The target is a transcriptional regulator from Gammaproteobacteria, possibly a single domain of it.

Target sequence: MEDFAGASDIRIDDVKALLAPATPRCLATAHLGGVAIECKLKSLIAVYHRIAEWGESGQRPKDPRQGSPIANPGHGIVQALKMMPDLYKRARIDPKMLEHLAVIVNPKGTMEVDYISLRYSSKEFSAQALSEWKCSFNYVVGWINKNREVI

Starting binder: SSDDDANGPEYEAAIVALAAEVSKKPYLSENMVEFHDRMTALPNPRAQARALRRFMKANAGSKDPFTRKFLPFYKILLSIAEDDVEERARQ

Predicted starting complex, target first:
Amino acid sequence: MEDFAGASDIRIDDVKALLAPATPRCLATAHLGGVAIECKLKSLIAVYHRIAEWGESGQRPKDPRQGSPIANPGHGIVQALKMMPDLYKRARIDPKMLEHLAVIVNPKGTMEVDYISLRYSSKEFSAQALSEWKCSFNYVVGWINKNREVI
Amino acid sequence: SSDDDANGPEYEAAIVALAAEVSKKPYLSENMVEFHDRMTALPNPRAQARALRRFMKANAGSKDPFTRKFLPFYKILLSIAEDDVEERARQ
């Protein structure tokens, strides 16, 4: 059984642990931080659609109110956000949130490398890039917590 | 336009808010400021999506690190504009 709310909480704790050393593990941190946000949004999609659980990997649960399977956004953080219309409406008029979200999705500042592909990368971050990532991670987590009531 | 191609107040507010927020950054290149100004004058999401695609393509090889850093942000805006194009097509 996939527990995306719990998985997100654990990934947030992992990020804190990985940032604590004087020489943090930047690639792992940004990767797991992206996974934390992905899981957080997936847990909220379940709330929005009144899904008790996502089920086994590869299963597509049904919203009891609509009868058709719910799309699985996979690693698409922006797609996951769009699946919650009122949350998406708040995000799409908030350029500061969208700016920080872009850092979470593409932590190296290029469109070719997203947070998932970091697990296949060996090139580390600059200190400045990591500092900006930390700011964006905290902002996005906080923004989601503040705005989730509209789901 | 006969298709009511305005984005609606919500999308237009996001473009104005974008221009205002990014214009506050003291390190913006003139190129980015000019692009943001142009974006606020575009009349519909199709024009905005086209401008975003053109800007992102023209600046993929930019030597200005701030210009390059904002490309993922413009990708998100492009995704939003493309949603609005599709929404209008269904109406």
């Amino acid at each position: 059984m996939e527990d995306f709310a719990g998985a997100s909480d654990i990934r947030i704790d992992d990020v804190k642990a990985l940032l604590a050393p004087a020489t943090p593990r930047c690639l792992a941190t940004a990767h797991l931080g992206g996974v934390a946000i992905e899981c957080k949004l997936k847990s909220l999609i379940a709330v929005y659609h009144r899904i008790a659980e996502w089920g086994e990997s590869g299963q597509r649960p049904k919203d009891p109110r609509q009868g058709s399977p719910i799309a699985n956004p996979g690693h698409g953080i922006v797609q996951a956000l769009k699946m919650m219309p009122d949350l998406y409406k708040r995000a799409r008029i908030d350029p500061k949130m969208l700016e920080h979200l872009a850092v979470i999705v593409n932590p190296k500042g290029t469109m070719e490398v997203d947070y998932i592909s970091l697990r296949y990368s060996s090139k580390e971050f600059s200190a400045q890039a990591l500092s900006e990532w930390k700011c964006s991670f905290n902002y996005v987590v906080g923004w989601i917590n503040k705005n989730r009531e509209v789901i | 336009s006969s298709d009511d191609d305005a984005n609606g107040p919500e999308y237009e507010a996001a473009i104005v808010a974008l221009a205002a927020e990014v214009s506050k950054k003291p390190y913006l290149s003139e190129n980015m400021v000019e692009f943001h100004d142009r974006m606020t004058a575009l009349p519909n999401p199709r024009a905005q999506a086209r401008a975003l695609r053109r800007f992102m393509k023209a600046n993929a090889g930019s030597k200005d690190p701030f210009t390059r850093k904002f490309l993922p942000f413009y990708k998100i805006l492009l995704s939003i504009a493309e949603d609005d194009v599709e929404e209008r097509a269904r109406q």

All structures and binding outcomes here are computational predictions, and none has been measured.

## Candidate 1

What does R68V+S79G do to the starting binder? Its R68 grazes the target's G109 and T110, while S79 hydrogen-bonds to the target's K82.

Predicted binding is reduced, so the start remains the working design. V68 and G79 make only faint contact, and the binder shifts: its H36 reaches the target's R92 and I93, but its A14, E21 and K25 lose their partners. Glycine may loosen the helix, though either swap could be responsible.

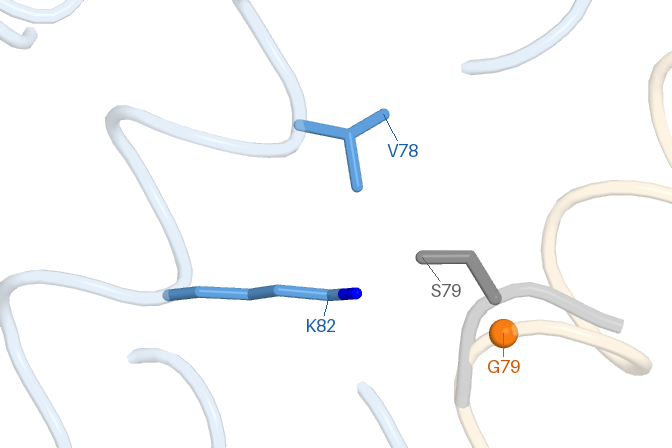
S79G beside the target's V78 and K82, with the old side chain gray, the new one orange and target residues blue. The close-ups each come from a single predicted structure, whose polar contacts are dashed; the description keeps to bonds found in a majority of the models.

## Candidate 2

How does L28N+S79E compare? The binder's L28 lies in a loop with no steady target contact, and S79 bonds to the target's K82.

This candidate ranks far worse and is dropped. N28 stays clear of the target, E79 forms a salt bridge with K82, and the binder's A14, E21 and K25 again let go. Despite its complementary charge, glutamate may be too long for this spot.

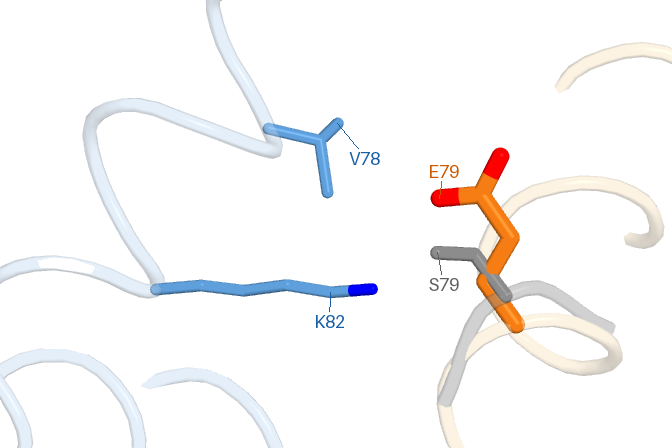
S79E with the target's V78 and K82.

## Candidate 3

What about L28N+R88E? Neither the binder's L28 nor its R88, in the fourth helix, touches the target consistently.

By the model, this candidate is more likely to bind, and it becomes the working design. Neither new residue makes steady contact, so the interface does not explain the gain. The binder's A14, E21 and K25 disengage here too, which suggests they are dispensable. Since L28N is tolerated, S79E is the likelier cause of the previous drop.

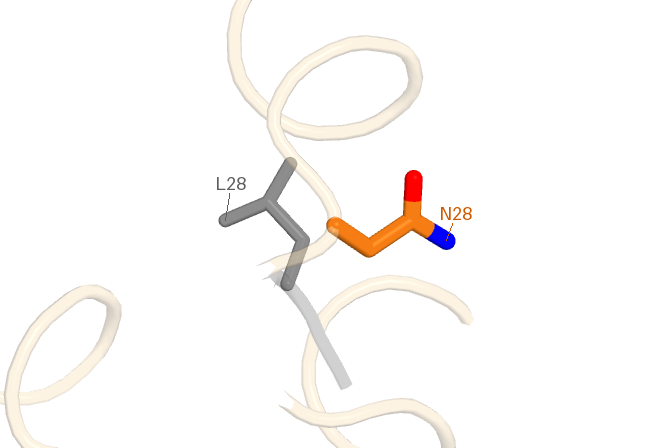
L28N, with the old binder laid onto the new pose and no target residue close enough to draw.

## Candidate 4

Where does K75I+D84F lead? In the binder's fourth helix, K75 rests against the target's M111 and D84 forms a salt bridge with the target's R92.

Predicted affinity decreases sharply, and the working design stays. I75 still meets M111, but F84 merely leans on R92, and the binder's S79 loses its backbone hydrogen bond to the target's K82. Giving up the charge pair is a plausible cause, although the swaps are not separated.

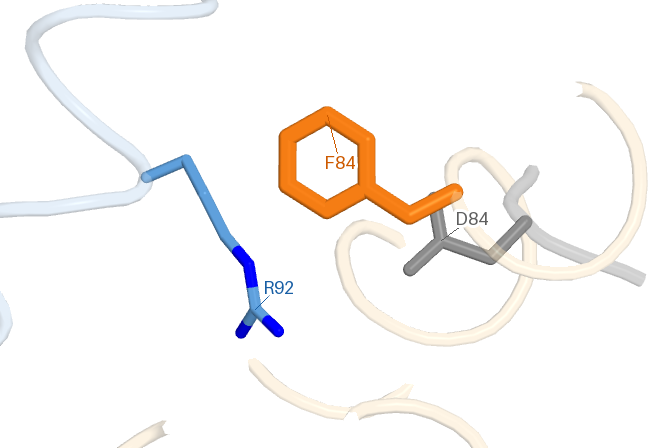
D84F with the target's R92.

## Candidate 5

What happens with L71V alone? The binder's L71 lies against the target's M111.

Predicted binding is essentially unchanged, and L71 is retained. Valine still reaches the methionine, so this nonpolar contact seems undemanding about side-chain size.

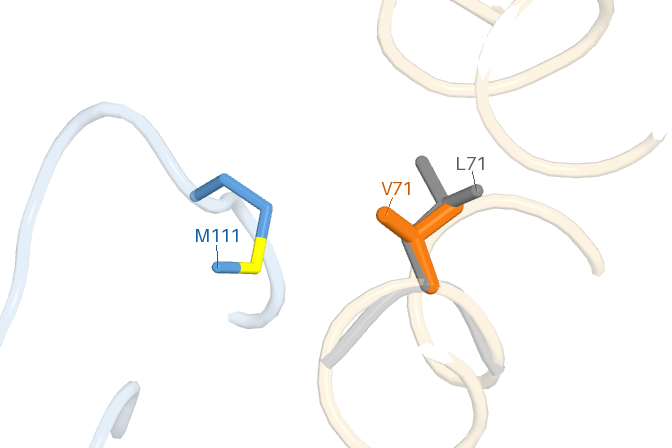
L71V with the target's M111.

## Candidate 6

How does the model respond to F73Q? The ring of the binder's F73 sits against the target's L98 and E99.

The candidate is far inferior by the score and is set aside. Q73 keeps contact with E99 but loses L98. This single swap shows that the position matters, probably because a polar amide cannot cover the target's leucine as a broad nonpolar ring does.

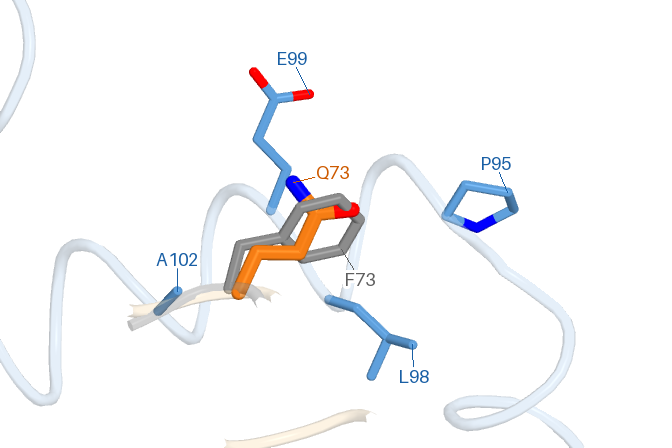
F73Q among the target's P95, L98, E99 and A102.

## Candidate 7

What follows from P72K+F73G? The binder's P72 nestles against the target's N106, G109 and M111, while F73 covers the target's L98 and E99.

By the model, binding becomes much less likely, so neither swap is kept. No reliable placement emerges, leaving no contacts to read. Removing the F73 ring could be enough, given the previous candidate, but lysine may contribute.

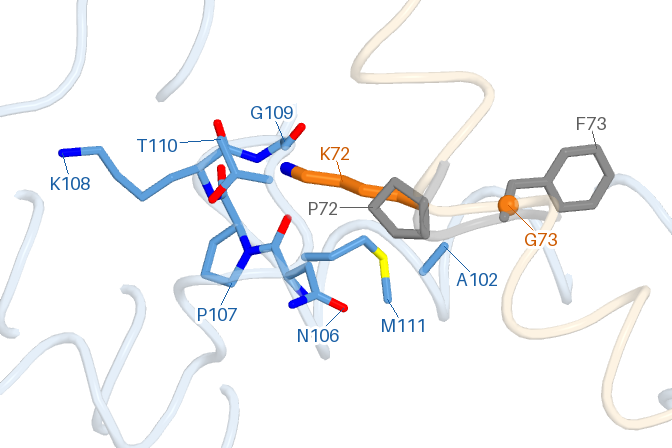
P72K+F73G laid onto the earlier design's pose, near the target's A102 and N106 through M111.

## Candidate 8

What does S79D do by itself? In the working design, the binder's S79 hydrogen-bonds to the target's K82.

Predicted affinity increases, and S79D joins the working design. D79 only brushes the target's V78 and K82. The new contacts lie in the binder's second helix: S29 hydrogen-bonds to the target's E99, M32 rests against that same residue, and V33 meets the target's P95. A short acidic side chain may suit the nearby lysine while letting the binder settle differently.

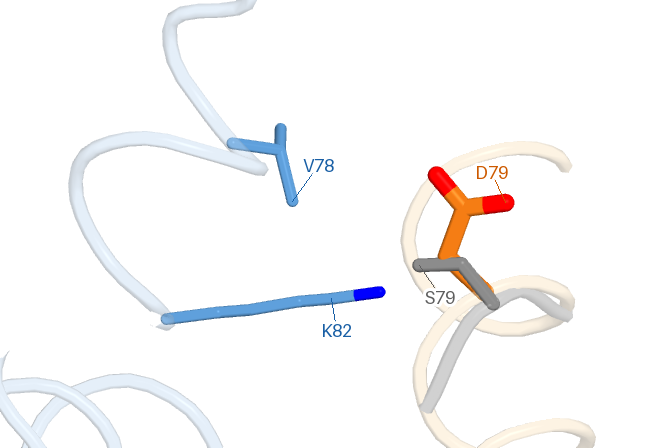
S79D with the target's V78 and K82.

## Candidate 9

How does F73Y+D83N fare? The binder's F73 touches the target's L98 and E99. Its D83 makes a salt bridge with the target's K82 and a hydrogen bond to the target's Y88.

Predicted binding is greatly reduced, and both swaps are discarded. The model cannot place this binder with confidence. The changes look modest, but tyrosine adds a hydroxyl near a nonpolar patch and asparagine removes a paired charge. Either might be costly.

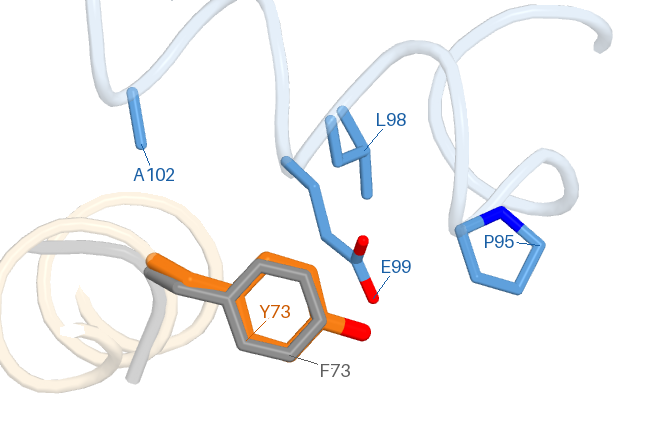
F73Y among the target's P95, L98, E99 and A102.

## Candidate 10

What comes of L71I+I80E? The binder's L71 contacts the target's M111, and I80 fits among the target's Y88, R92 and L98.

The pair ranks far worse, leaving the working design as it is. Again there is no dependable pose. Because position 71 tolerates valine, suspicion falls on I80E, which would push a charge against the target's leucine and tyrosine.

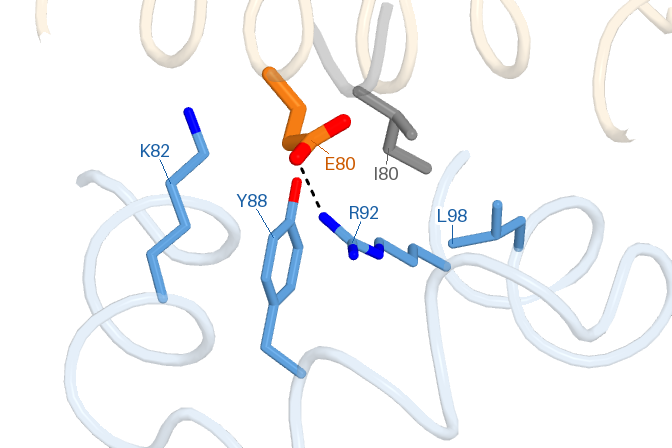
I80E among the target's K82, Y88, R92 and L98.

## Candidate 11

What is the effect of H36F+F66K? The binder's H36, in the second helix, touches the target's P95, whereas F66 has no steady partner on the target.

This candidate is superior by the score, and both swaps are carried forward. F36 spans the target's I93 and P95, while K66 stays out of contact. A more hydrophobic ring plausibly suits those nonpolar residues, though F66K could also help by making the binder's surface more polar.

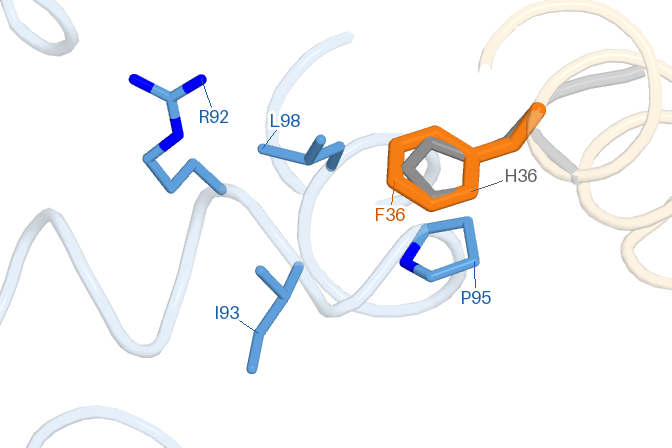
H36F with the target's R92, I93, P95 and L98.

## Candidate 12

How does E10A+Y74L turn out? The binder's E10, in the first helix, and Y74, in the fourth, both lack steady target contacts.

Predicted binding is improved, making this the working design. Neither replacement engages the target. However, the binder's Y27 now hydrogen-bonds to the backbone of the target's E99 and lies against V103. The binder's S29 also reaches the target's K96, while its M56 leaves the target's M111. The benefit may be indirect, through a rearrangement that brings the Y27 loop into place.

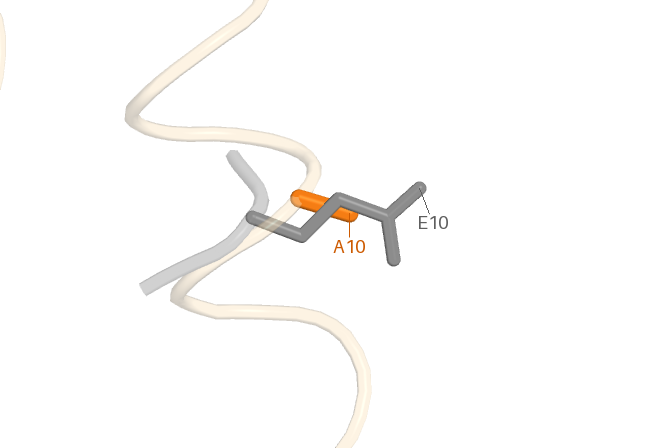
E10A, with no target residue close enough to draw.

## Candidate 13

What does L71F+D79T bring? The binder's L71 rests on the target's M111, and D79 skims the target's V78 and K82.

The ranking is about level, so the working design stands. F71 and T79 keep the same partners. Unless the effects cancel, position 71 accepts a ring, and a short polar residue serves at 79 even without a charge.

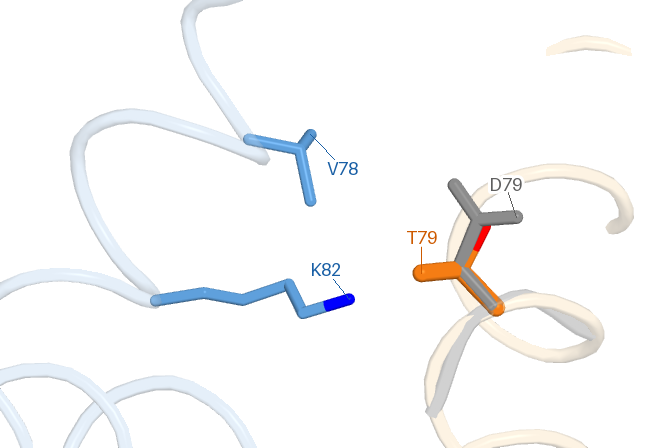
D79T with the target's V78 and K82.

## Candidate 14

How is K69R+P72V judged? The binder's K69 forms a salt bridge with the target's E132, and P72 touches the target's N106 and M111.

Predicted affinity holds roughly steady, and the swaps are not adopted. R69 trades the salt bridge for hydrogen bonds to the backbone of the target's P107 and G109. V72 adds contact with the target's A102 and T110, and the binder's M56 returns to the target's M111. The gains may simply offset the lost charge pair.

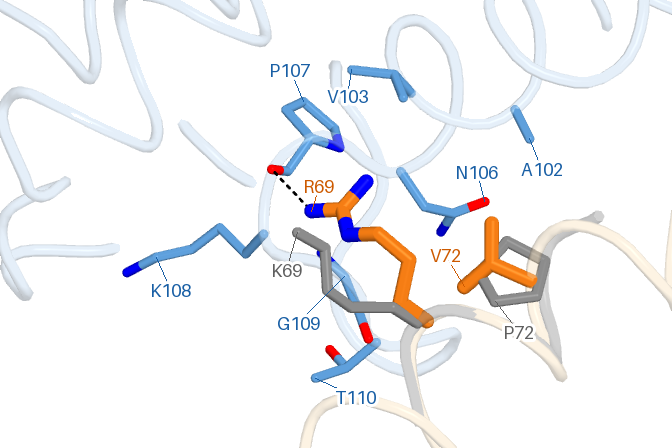
K69R+P72V near the target's A102, V103 and N106 through T110.

## Candidate 15

What results from F36V+I76F? The binder's F36 covers the target's I93 and P95, while I76 sits in a nonpolar cluster of the target's V78, L98, L101 and A102.

The model finds this candidate much less likely to bind, and it is dropped. V36 scarcely reaches P95, and F76 exchanges L98 for the target's V105. The binder shifts, gaining contacts through its P72, L77 and I80 but losing those of Y27. Valine may be too small at one site, phenylalanine too bulky at the other, or both.

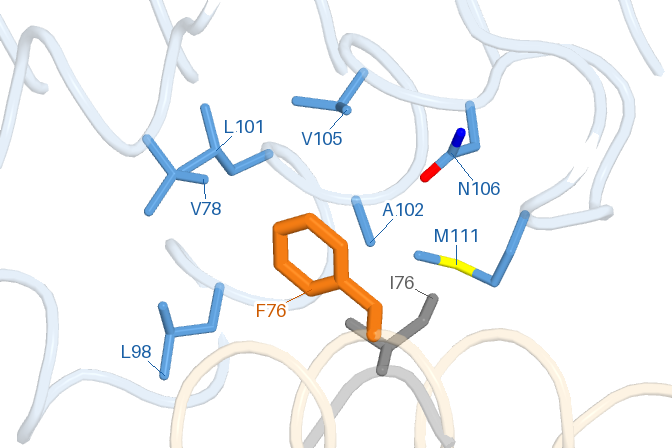
I76F, with the old binder laid onto the new pose, among the target's V78, L98, L101, A102, V105, N106 and M111.

## Candidate 16

Where does D79F+D84E rank? The binder's D79 lightly touches the target's V78 and K82, and D84 pairs with the target's R92.

It ranks far worse, and both aspartates stay. F79 presses against the target's V78, Q79 and K82, and E84 preserves the salt bridge. The binder's M56 regains contact, but its Y27 comes away. Bulk at 79 may disturb the fit, as suspected with glutamate there, though lengthening residue 84 could also matter.

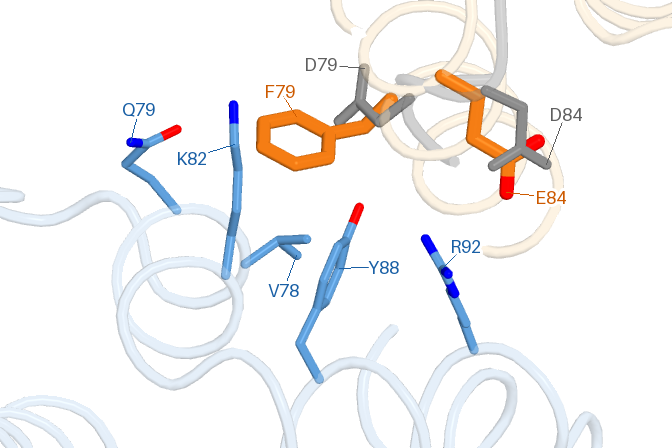
D79F+D84E with the target's V78, Q79, K82, Y88 and R92.

## Candidate 17

What does M32V+F73M change? The binder's M32 lies along the target's E99, and F73 contacts both that residue and L98.

Predicted affinity falls steeply, so neither swap is taken up. V32 hardly reaches E99, M73 loses L98, and the binder's Y27 detaches. Methionine misses the leucine just as glutamine does, suggesting that shape matters at 73 as well as hydrophobicity, although M32V may share the blame.

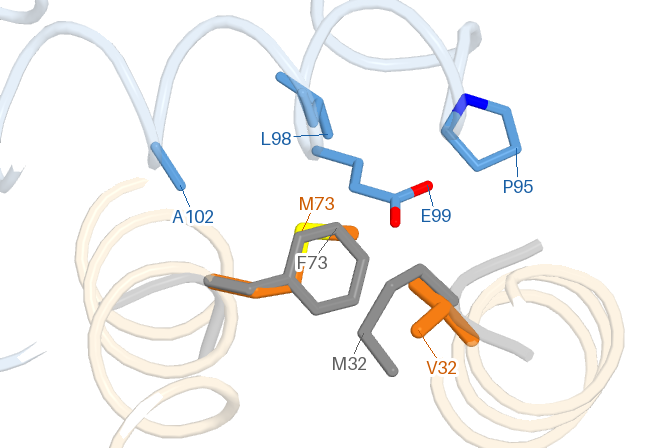
M32V+F73M with the target's P95, L98, E99 and A102.

## What this target wants

The best design overall is candidate 12, carrying E10A+L28N+S79D+H36F+F66K+Y74L+R88E. It ranks far better than the start, with a confidently predicted interface.

Final binder: SSDDDANGPAYEAAIVALAAEVSKKPYNSENMVEFFDRMTALPNPRAQARALRRFMKANAGSKDPKTRKFLPFLKILLDIAEDDVEEEARQ

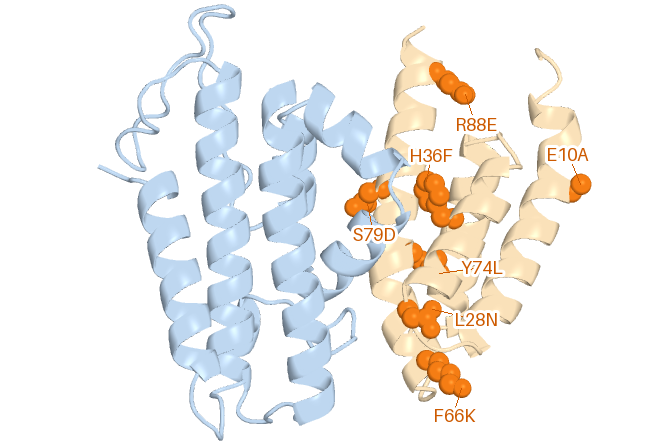
The final complex, with the target pale blue, the binder pale orange and side chains that differ from the start as orange spheres.

The predictions favor a nonpolar center on the binder's fourth helix: phenylalanine at 73 over the target's L98, isoleucine at 76 in the cluster around L101, and isoleucine at 80 against Y88, R92 and L98. Beside it, they favor keeping the binder's D83 and D84 paired with the target's K82 and R92, and a short polar residue such as aspartate at 79.

Further support comes from the binder's F36 on the target's I93 and P95, and its Y27, S29 and M32 around the target's E99. Binder positions 69, 71 and 72 appear more forgiving.

The predictions argue against replacing F73, putting a charge at 80, enlarging 76, placing glycine or a large side chain at 79, or neutralizing 83 and 84. Apart from F73Q, these warnings rest on paired swaps, so the individual causes remain inferences.